# Shaping a minibinder against a DUF3368 domain

The target is a DUF3368 domain-containing protein from a Chloroflexota bacterium.

Target sequence: MTVVISNTTPFVGLSITGNFESLKTLFGEIKIPEAVYQEMIVAGATRPGAAEMLHGITNGWIRVEAVHPSNTLITLKVDLDDGEAEAIALALQTKADLVLLDERKARAKAKALGLDITGTVGIILLAHRKGLDVDVASALARLKEQGFRISDQLYQRVLRDANTDQADE

Starting binder: SEEDEEESEGMTEEELDADIERLKAEVSADMKELSGGKIEDDQIDYLMAHILEVAGGNKREMRRMLRTPRRLLQRMLARRQ

Every structure and outcome here is a computer model's prediction, with nothing measured in a lab.

## Helix 4 near target Thr58 and Tyr37

Q: The starting binder is the first parent, the design to beat. Its Thr68 rests on target Ile57 and hydrogen-bonds to target Thr58, Leu73 grazes target Tyr37 and Val42, and Arg80 grazes target Gln38. True or false: mutating the binder with Thr68Pro/Leu73Gly/Arg80Glu strengthens predicted binding?

A: False; predicted binding gets far weaker, and the parent stays. No reliable complex emerges. Proline and glycine both tend to destabilize helices, so helix 4 may be compromised.

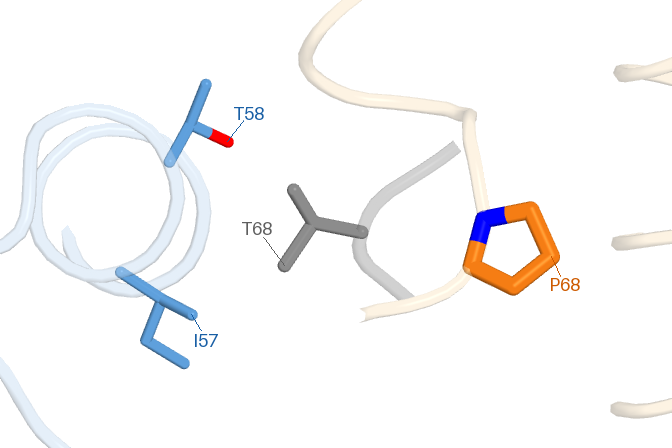
Thr68Pro overlaid on the parent's pose near target Ile57 and Thr58, with the old side chain gray, the new one orange and target residues blue. Here and below, any dashes link polar atoms that lie close in one sampled model; a bond that most other predictions lack is treated as absent in the text.

Q: Binder Leu72 lies against target Tyr37 and Val64, beside the lightly engaged Leu73. How does Leu72Arg/Leu73Gln affect predicted complex formation?

A: It is predicted to be strongly disfavoured, and the parent is kept. The model cannot place this candidate with confidence. Two polar replacements probably spoil a hydrophobic face of the helix.

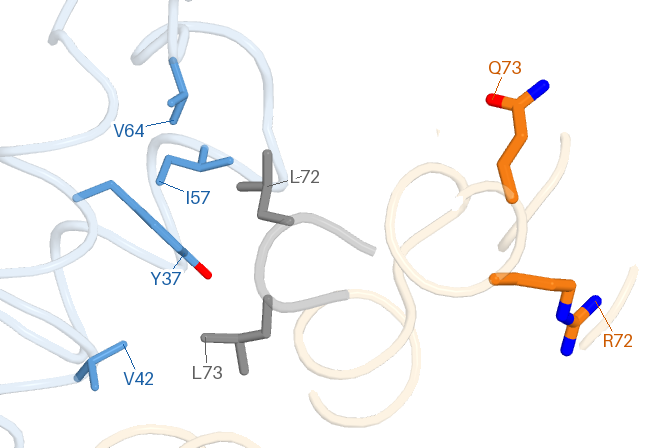
Leu72Arg/Leu73Gln overlaid on the parent's pose, with target Tyr37, Val42, Ile57 and Val64.

## Helix 3 and the target's alanine patch

Q: Binder Tyr46 touches target Thr46, Leu47 covers target Ala45 and Ala51, and Glu61 hydrogen-bonds to target His55. Does Tyr46Thr/Leu47Tyr/Glu61Tyr raise predicted binding?

A: It doesn't; it lowers it sharply, so the parent stands. There is no dependable pose to inspect. Burying a tyrosine hydroxyl among alanines could be costly, though any of the mutations may be responsible.

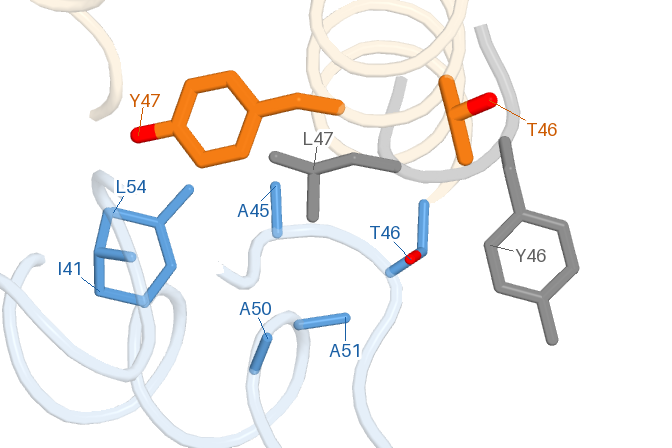
Leu47Tyr and Tyr46Thr, with target Ala45, Thr46, Ala50 and Ala51.

Q: Besides Leu47 on those alanines, the binder has Met76 against target Tyr37 and Gln38, and a loop residue, Asn58, with no lasting target contact. Is Leu47Phe/Asn58Asp/Met76Leu tolerated without loss of predicted affinity?

A: Yes, and predicted affinity even improves, making this the new parent. Phe47 adds target Ala50, Leu76 keeps methionine's partners, and Asp58 stays off the interface. Binder His50 now meets target Ala51, while Glu61 leans on target His55 and hydrogen-bonds to target Asn59. Alanines leave room for a flat, nonpolar ring, a plausible source of the gain, though the mutations are not separated.

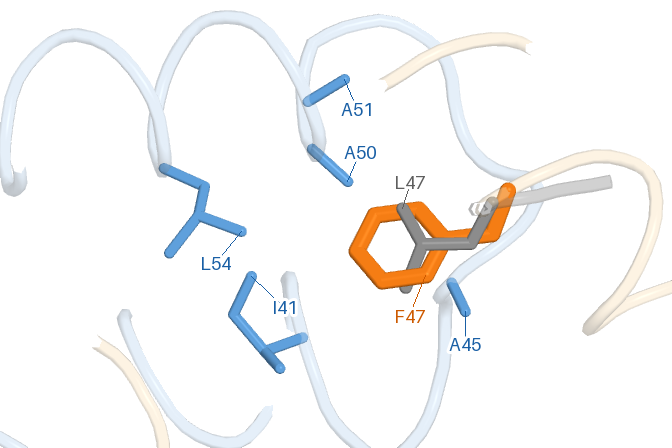
Leu47Phe, with target Ile41, Ala45, Ala50, Ala51 and Leu54.

## Contacts around target Tyr37 and His55

Q: Binder Leu34 sits on target Val42, Leu72 on target Tyr37, and Leu76 on target Tyr37 and Gln38. Is Leu34Val/Leu72Gly/Leu76Met harmful or helpful?

A: Very harmful, the prediction suggests, and the parent remains. No convincing complex forms. Since the starting binder docks with Met76, suspicion falls more on the shortened residue 34 and the missing side chain at 72.

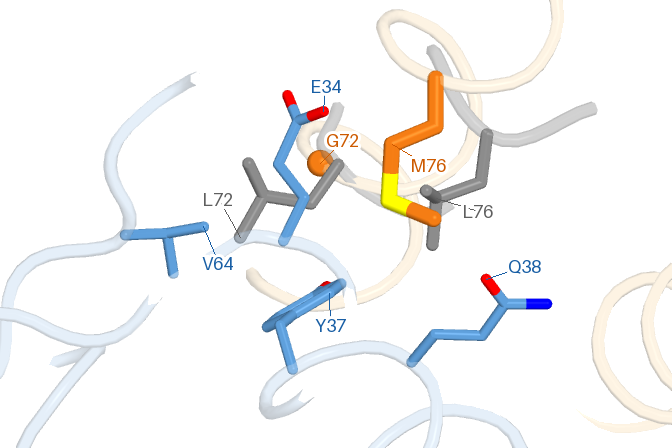
Leu76Met and Leu72Gly, with target Glu34, Tyr37, Gln38 and Val64.

Q: Binder Met31 skims target Ile41, Val42 and Ala45, while Glu61 hydrogen-bonds to target His55 and Asn59. In deciding what to keep, should we expect Met31Ile/Glu61Trp to bind worse than the parent?

A: Yes, it is expected to bind far worse, and is dropped. Its placement on the target is uncertain. Tryptophan may be too bulky here, or branched isoleucine may disturb the packing of helix 2.

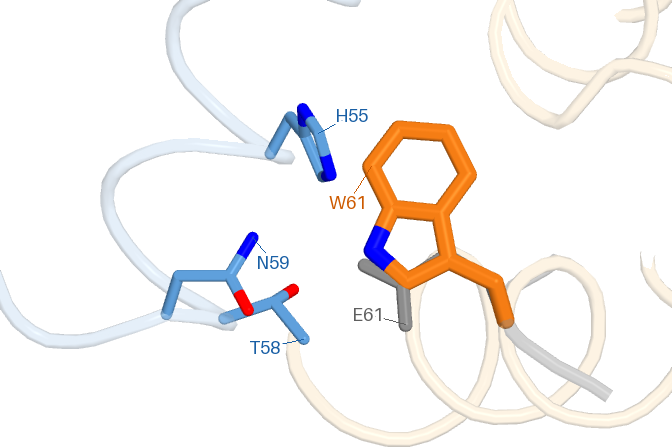
Glu61Trp overlaid on the parent's pose, with target His55, Thr58 and Asn59.

Q: Binder Arg64 rests on target Thr58, and Leu72 on target Tyr37. True or false: Arg64His/Leu72Ile strengthens predicted binding?

A: False; predicted binding gets weaker, leaving the parent in place. His64 still meets target Thr58, and Ile72 touches target Val64 as well as Tyr37. The contacts do not explain the decline.

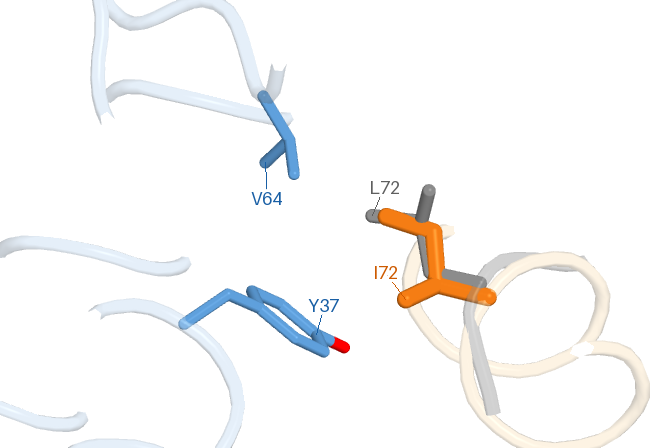
Leu72Ile, with target Tyr37 and Val64.

Q: Binder Gln43 touches target Thr46, Leu73 brushes target Tyr37 and Val42, and Leu76 lies against target Tyr37 and Gln38. How does Gln43Asn/Leu73Val/Leu76Val affect predicted complex formation?

A: It is predicted to be strongly disfavoured, so the parent continues. Asn43 keeps its partner, but Val73 only grazes target Tyr37 and Val76 only grazes target Gln38. Valine probably lacks the reach to cover this surface, and it suits helices less well than leucine.

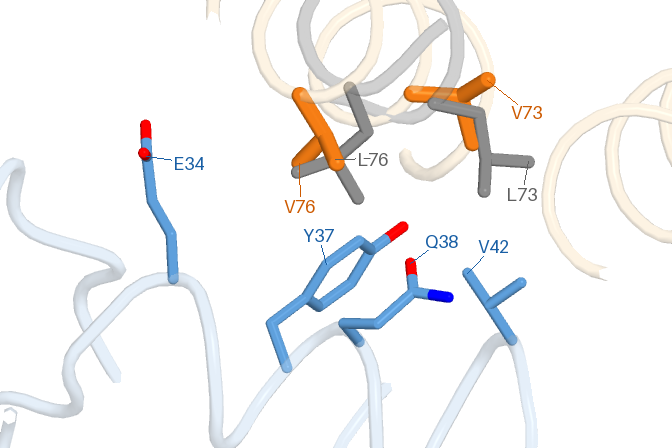
Leu76Val and Leu73Val, with target Glu34, Tyr37, Gln38 and Val42.

Q: Binder Phe47 covers target Ala45, Ala50 and Ala51, and Leu72 meets target Tyr37. Does Phe47Tyr/Leu72Glu raise predicted binding?

A: It doesn't; it lowers it greatly, and the parent is retained. The model finds no trustworthy arrangement. Both mutations put oxygen atoms into nonpolar contacts, where shedding water is likely to be costly.

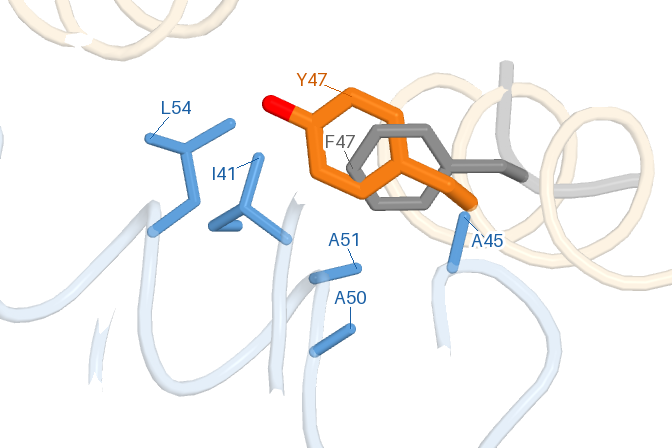
Phe47Tyr overlaid on the parent's pose, with target Ile41, Ala45, Ala50 and Ala51.

## The target helix from Ala51 to Asn59

Q: Binder Glu61 hydrogen-bonds to target His55 and Asn59, and Pro69 sits on target Leu54. Is Glu61Phe/Pro69Leu tolerated without loss of predicted affinity?

A: Yes, and predicted affinity even rises, so this candidate becomes the parent. Phe61 trades the hydrogen bonds for packing across target His55, Thr58 and Asn59, and Leu69 stays on target Leu54. Target Ile57 passes from binder Thr68 to Leu72, and binder Arg79 settles against target Glu34. The ring may fit where tyrosine and tryptophan do not, or replacing proline may steady helix 4; both could contribute.

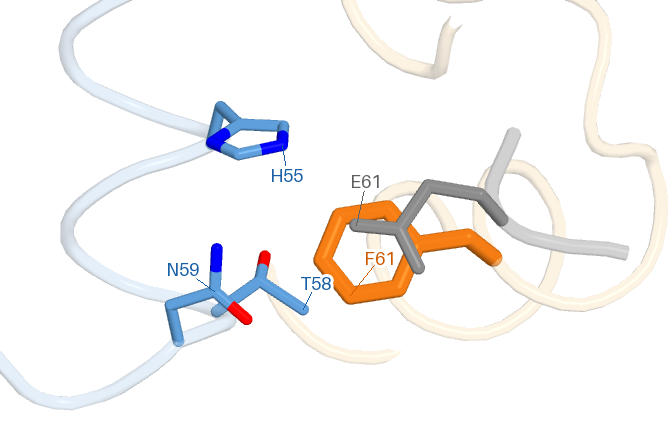
Glu61Phe, with target His55, Thr58 and Asn59.

Q: Binder His50 touches target Ala51, whereas Gly10 and Arg67 have no consistent target partner. Is Gly10Ala/His50Gln/Arg67Lys harmful or helpful?

A: Neither, going by the prediction, and the parent is unchanged. Gln50 only brushes target Ala51, and Ala10 and Lys67 remain off the interface. The histidine contact seems to matter little.

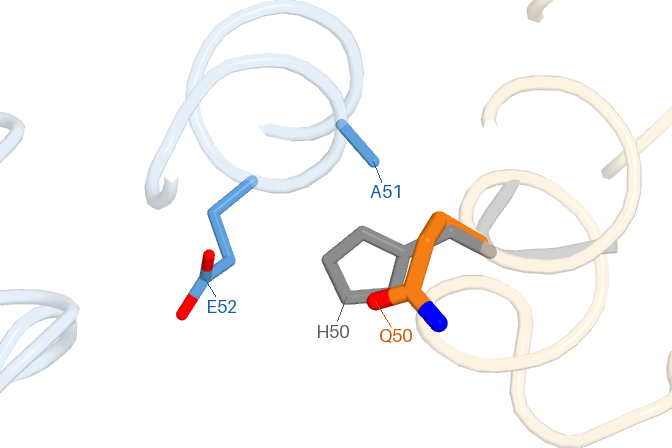
His50Gln, with target Ala51 and Glu52.

## Target Glu34 and the interface edges

Q: Binder Ile39, in a loop, grazes target Val42, and Arg75 forms a salt bridge with target Glu34. Should we expect Ile39Leu/Arg75Lys to bind worse than the parent?

A: No, it is expected to bind about the same, and is not carried forward. Leu39 skims target Val42 and Ala45, and Lys75 preserves the salt bridge, though binder Tyr46 loses target Thr46. Either positive side chain appears adequate at 75.

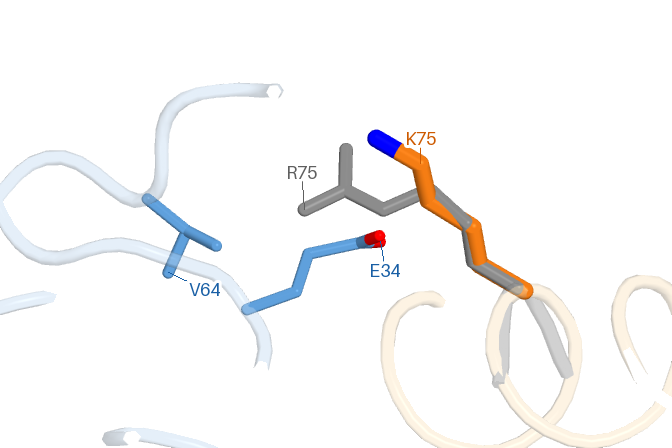
Arg75Lys, with target Glu34 and Val64.

Q: Binder Leu69 rests on target Leu54, while Arg79 both lies against target Glu34 and pairs with its charge. True or false: Leu69Val/Arg79Lys strengthens predicted binding?

A: False; predicted binding weakens, and the parent holds. Val69 still touches target Leu54, Lys79 keeps the salt bridge without the packing, and binder Phe47 loses target Ala51. The smaller side chains probably make a looser fit.

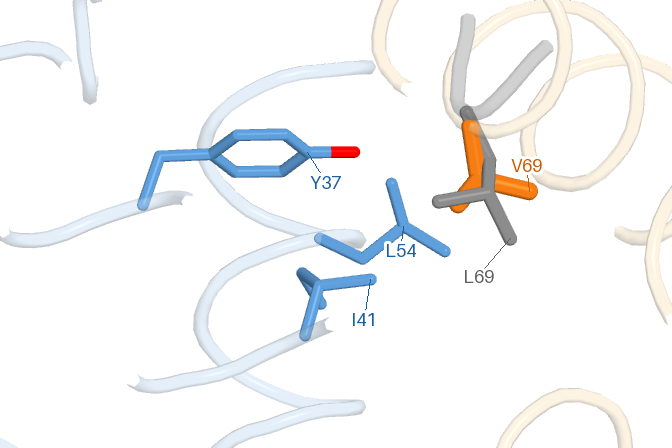
Leu69Val, with target Tyr37, Ile41 and Leu54.

## Helices 3 and 4 around target Leu54

Q: Binder Gln43 meets target Thr46, Val54 spans target Ala51, Glu52 and His55, and Phe61 covers target His55, Thr58 and Asn59. How does Gln43Glu/Val54Ala/Phe61Leu affect predicted complex formation?

A: It is predicted to be disfavoured, so the parent stays. Glu43 keeps its contact, but Ala54 reaches only target Ala51, and Leu61 merely brushes the ring's former partners. Thinner coverage of target His55 is a likely cause.

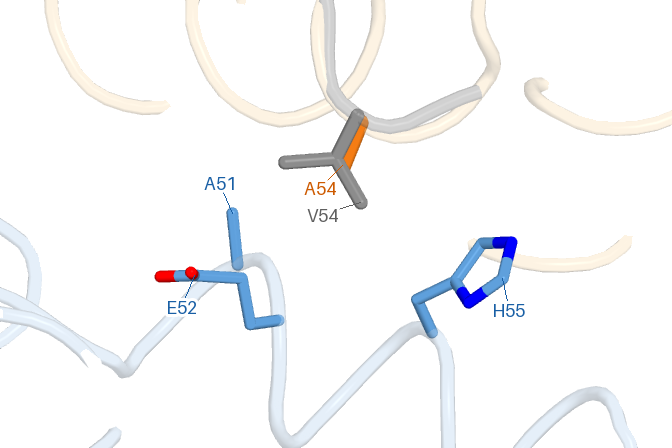
Val54Ala, with target Ala51, Glu52 and His55.

Q: Binder Met31 skims target Ile41 and Ala45, Tyr46 touches target Thr46, and Thr68 now rests on target Leu54. Does Met31Ile/Tyr46Asn/Thr68Asn raise predicted binding?

A: It doesn't; it lowers it steeply, and the candidate is set aside. Ile31 grazes target Val42, Asn46 has no stable partner, and Asn68 hardly reaches target Leu54 and Thr58. Binder Leu72 also loses target Ile57. Asparagine's poor fit to helices may compound the lost packing, and Ile31 remains a suspect.

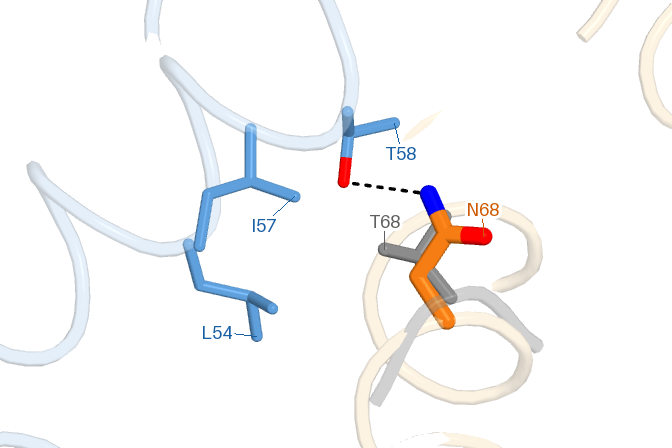
Thr68Asn, with target Leu54, Ile57 and Thr58.

Q: Binder Met65 stretches over target Leu54, His55 and Thr58, with Thr68 also on target Leu54. Is Met65Ser/Thr68Tyr tolerated without loss of predicted affinity?

A: No, predicted affinity falls, and the parent is kept. Ser65 retains target Leu54 and hydrogen-bonds to target Thr58, which Tyr68 also touches. However, binder Tyr46, Leu72 and Leu76 lose target Thr46, Ile57 and Tyr37, respectively. The new hydrogen bond apparently cannot repay the lost packing.

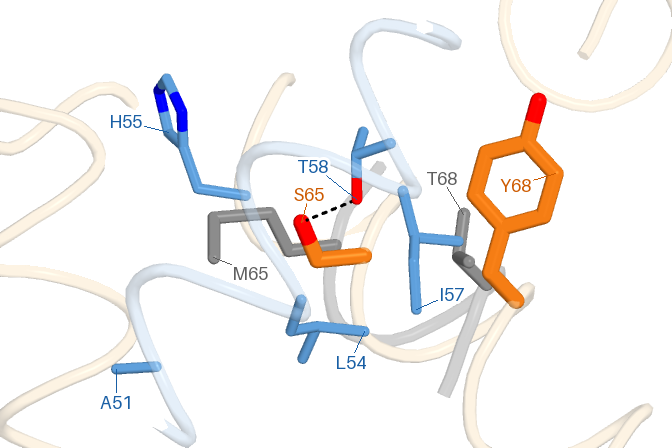
Met65Ser/Thr68Tyr, with target Leu54, His55, Ile57 and Thr58.

Q: Binder Met31 lightly touches target Ile41 and Ala45, and Phe47 now covers both, plus target Ala50 and Ala51. Is Met31Ala/Phe47Leu harmful or helpful?

A: Harmful, the prediction indicates, so the parent stands. Ala31 loses regular contact, and Leu47 only skims target Ala50 and Ala51. This supports a role for the ring, although losing methionine may also count.

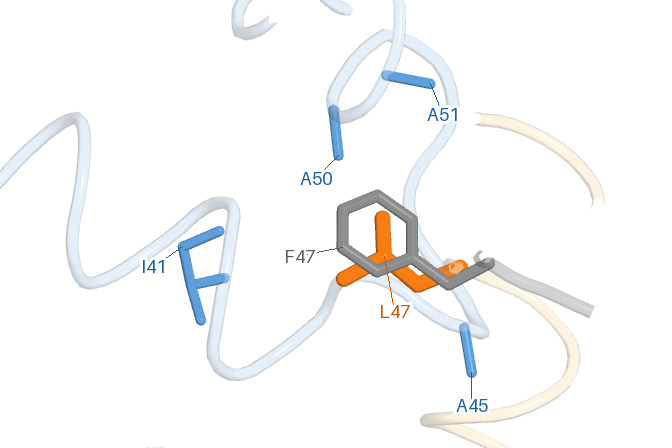
Phe47Leu, with target Ile41, Ala45, Ala50 and Ala51.

## What this target wants

The best design carries Leu47Phe/Asn58Asp/Glu61Phe/Pro69Leu/Met76Leu. It has a confidently modelled interface and is predicted to bind far better than the starting binder.

Final binder: SEEDEEESEGMTEEELDADIERLKAEVSADMKELSGGKIEDDQIDYFMAHILEVAGGDKRFMRRMLRTLRRLLQRLLARRQ

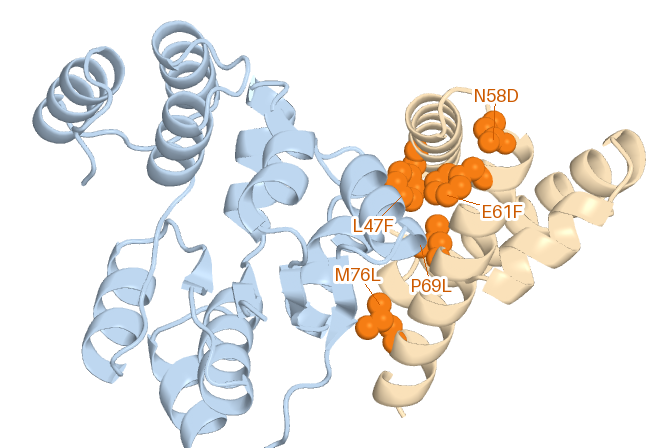
The whole final complex, with the target pale blue, the binder pale orange and side chains that differ from the start as orange spheres.

The predictions favor a largely nonpolar face on binder helices 3 and 4, though each preference is inferred from mutations made in groups. Phenylalanine suits binder position 47, over target Ile41 and the alanines, and position 61, over target His55, Thr58 and Asn59. Binder Val54, Met65, Thr68 and Leu69 complete the cover around target Leu54 and His55, while leucines at 72 and 76 meet target Tyr37. Target Glu34 is best paired with positive side chains: arginine or lysine at binder position 75, and perhaps preferably arginine at 79.

The predictions argue against tyrosine at binder position 47, charge at 72, rings larger than phenylalanine at 61, shortened packing residues, and added proline or glycine in helix 4. Binder positions 10, 39, 50 and 67 appear to accept mild changes.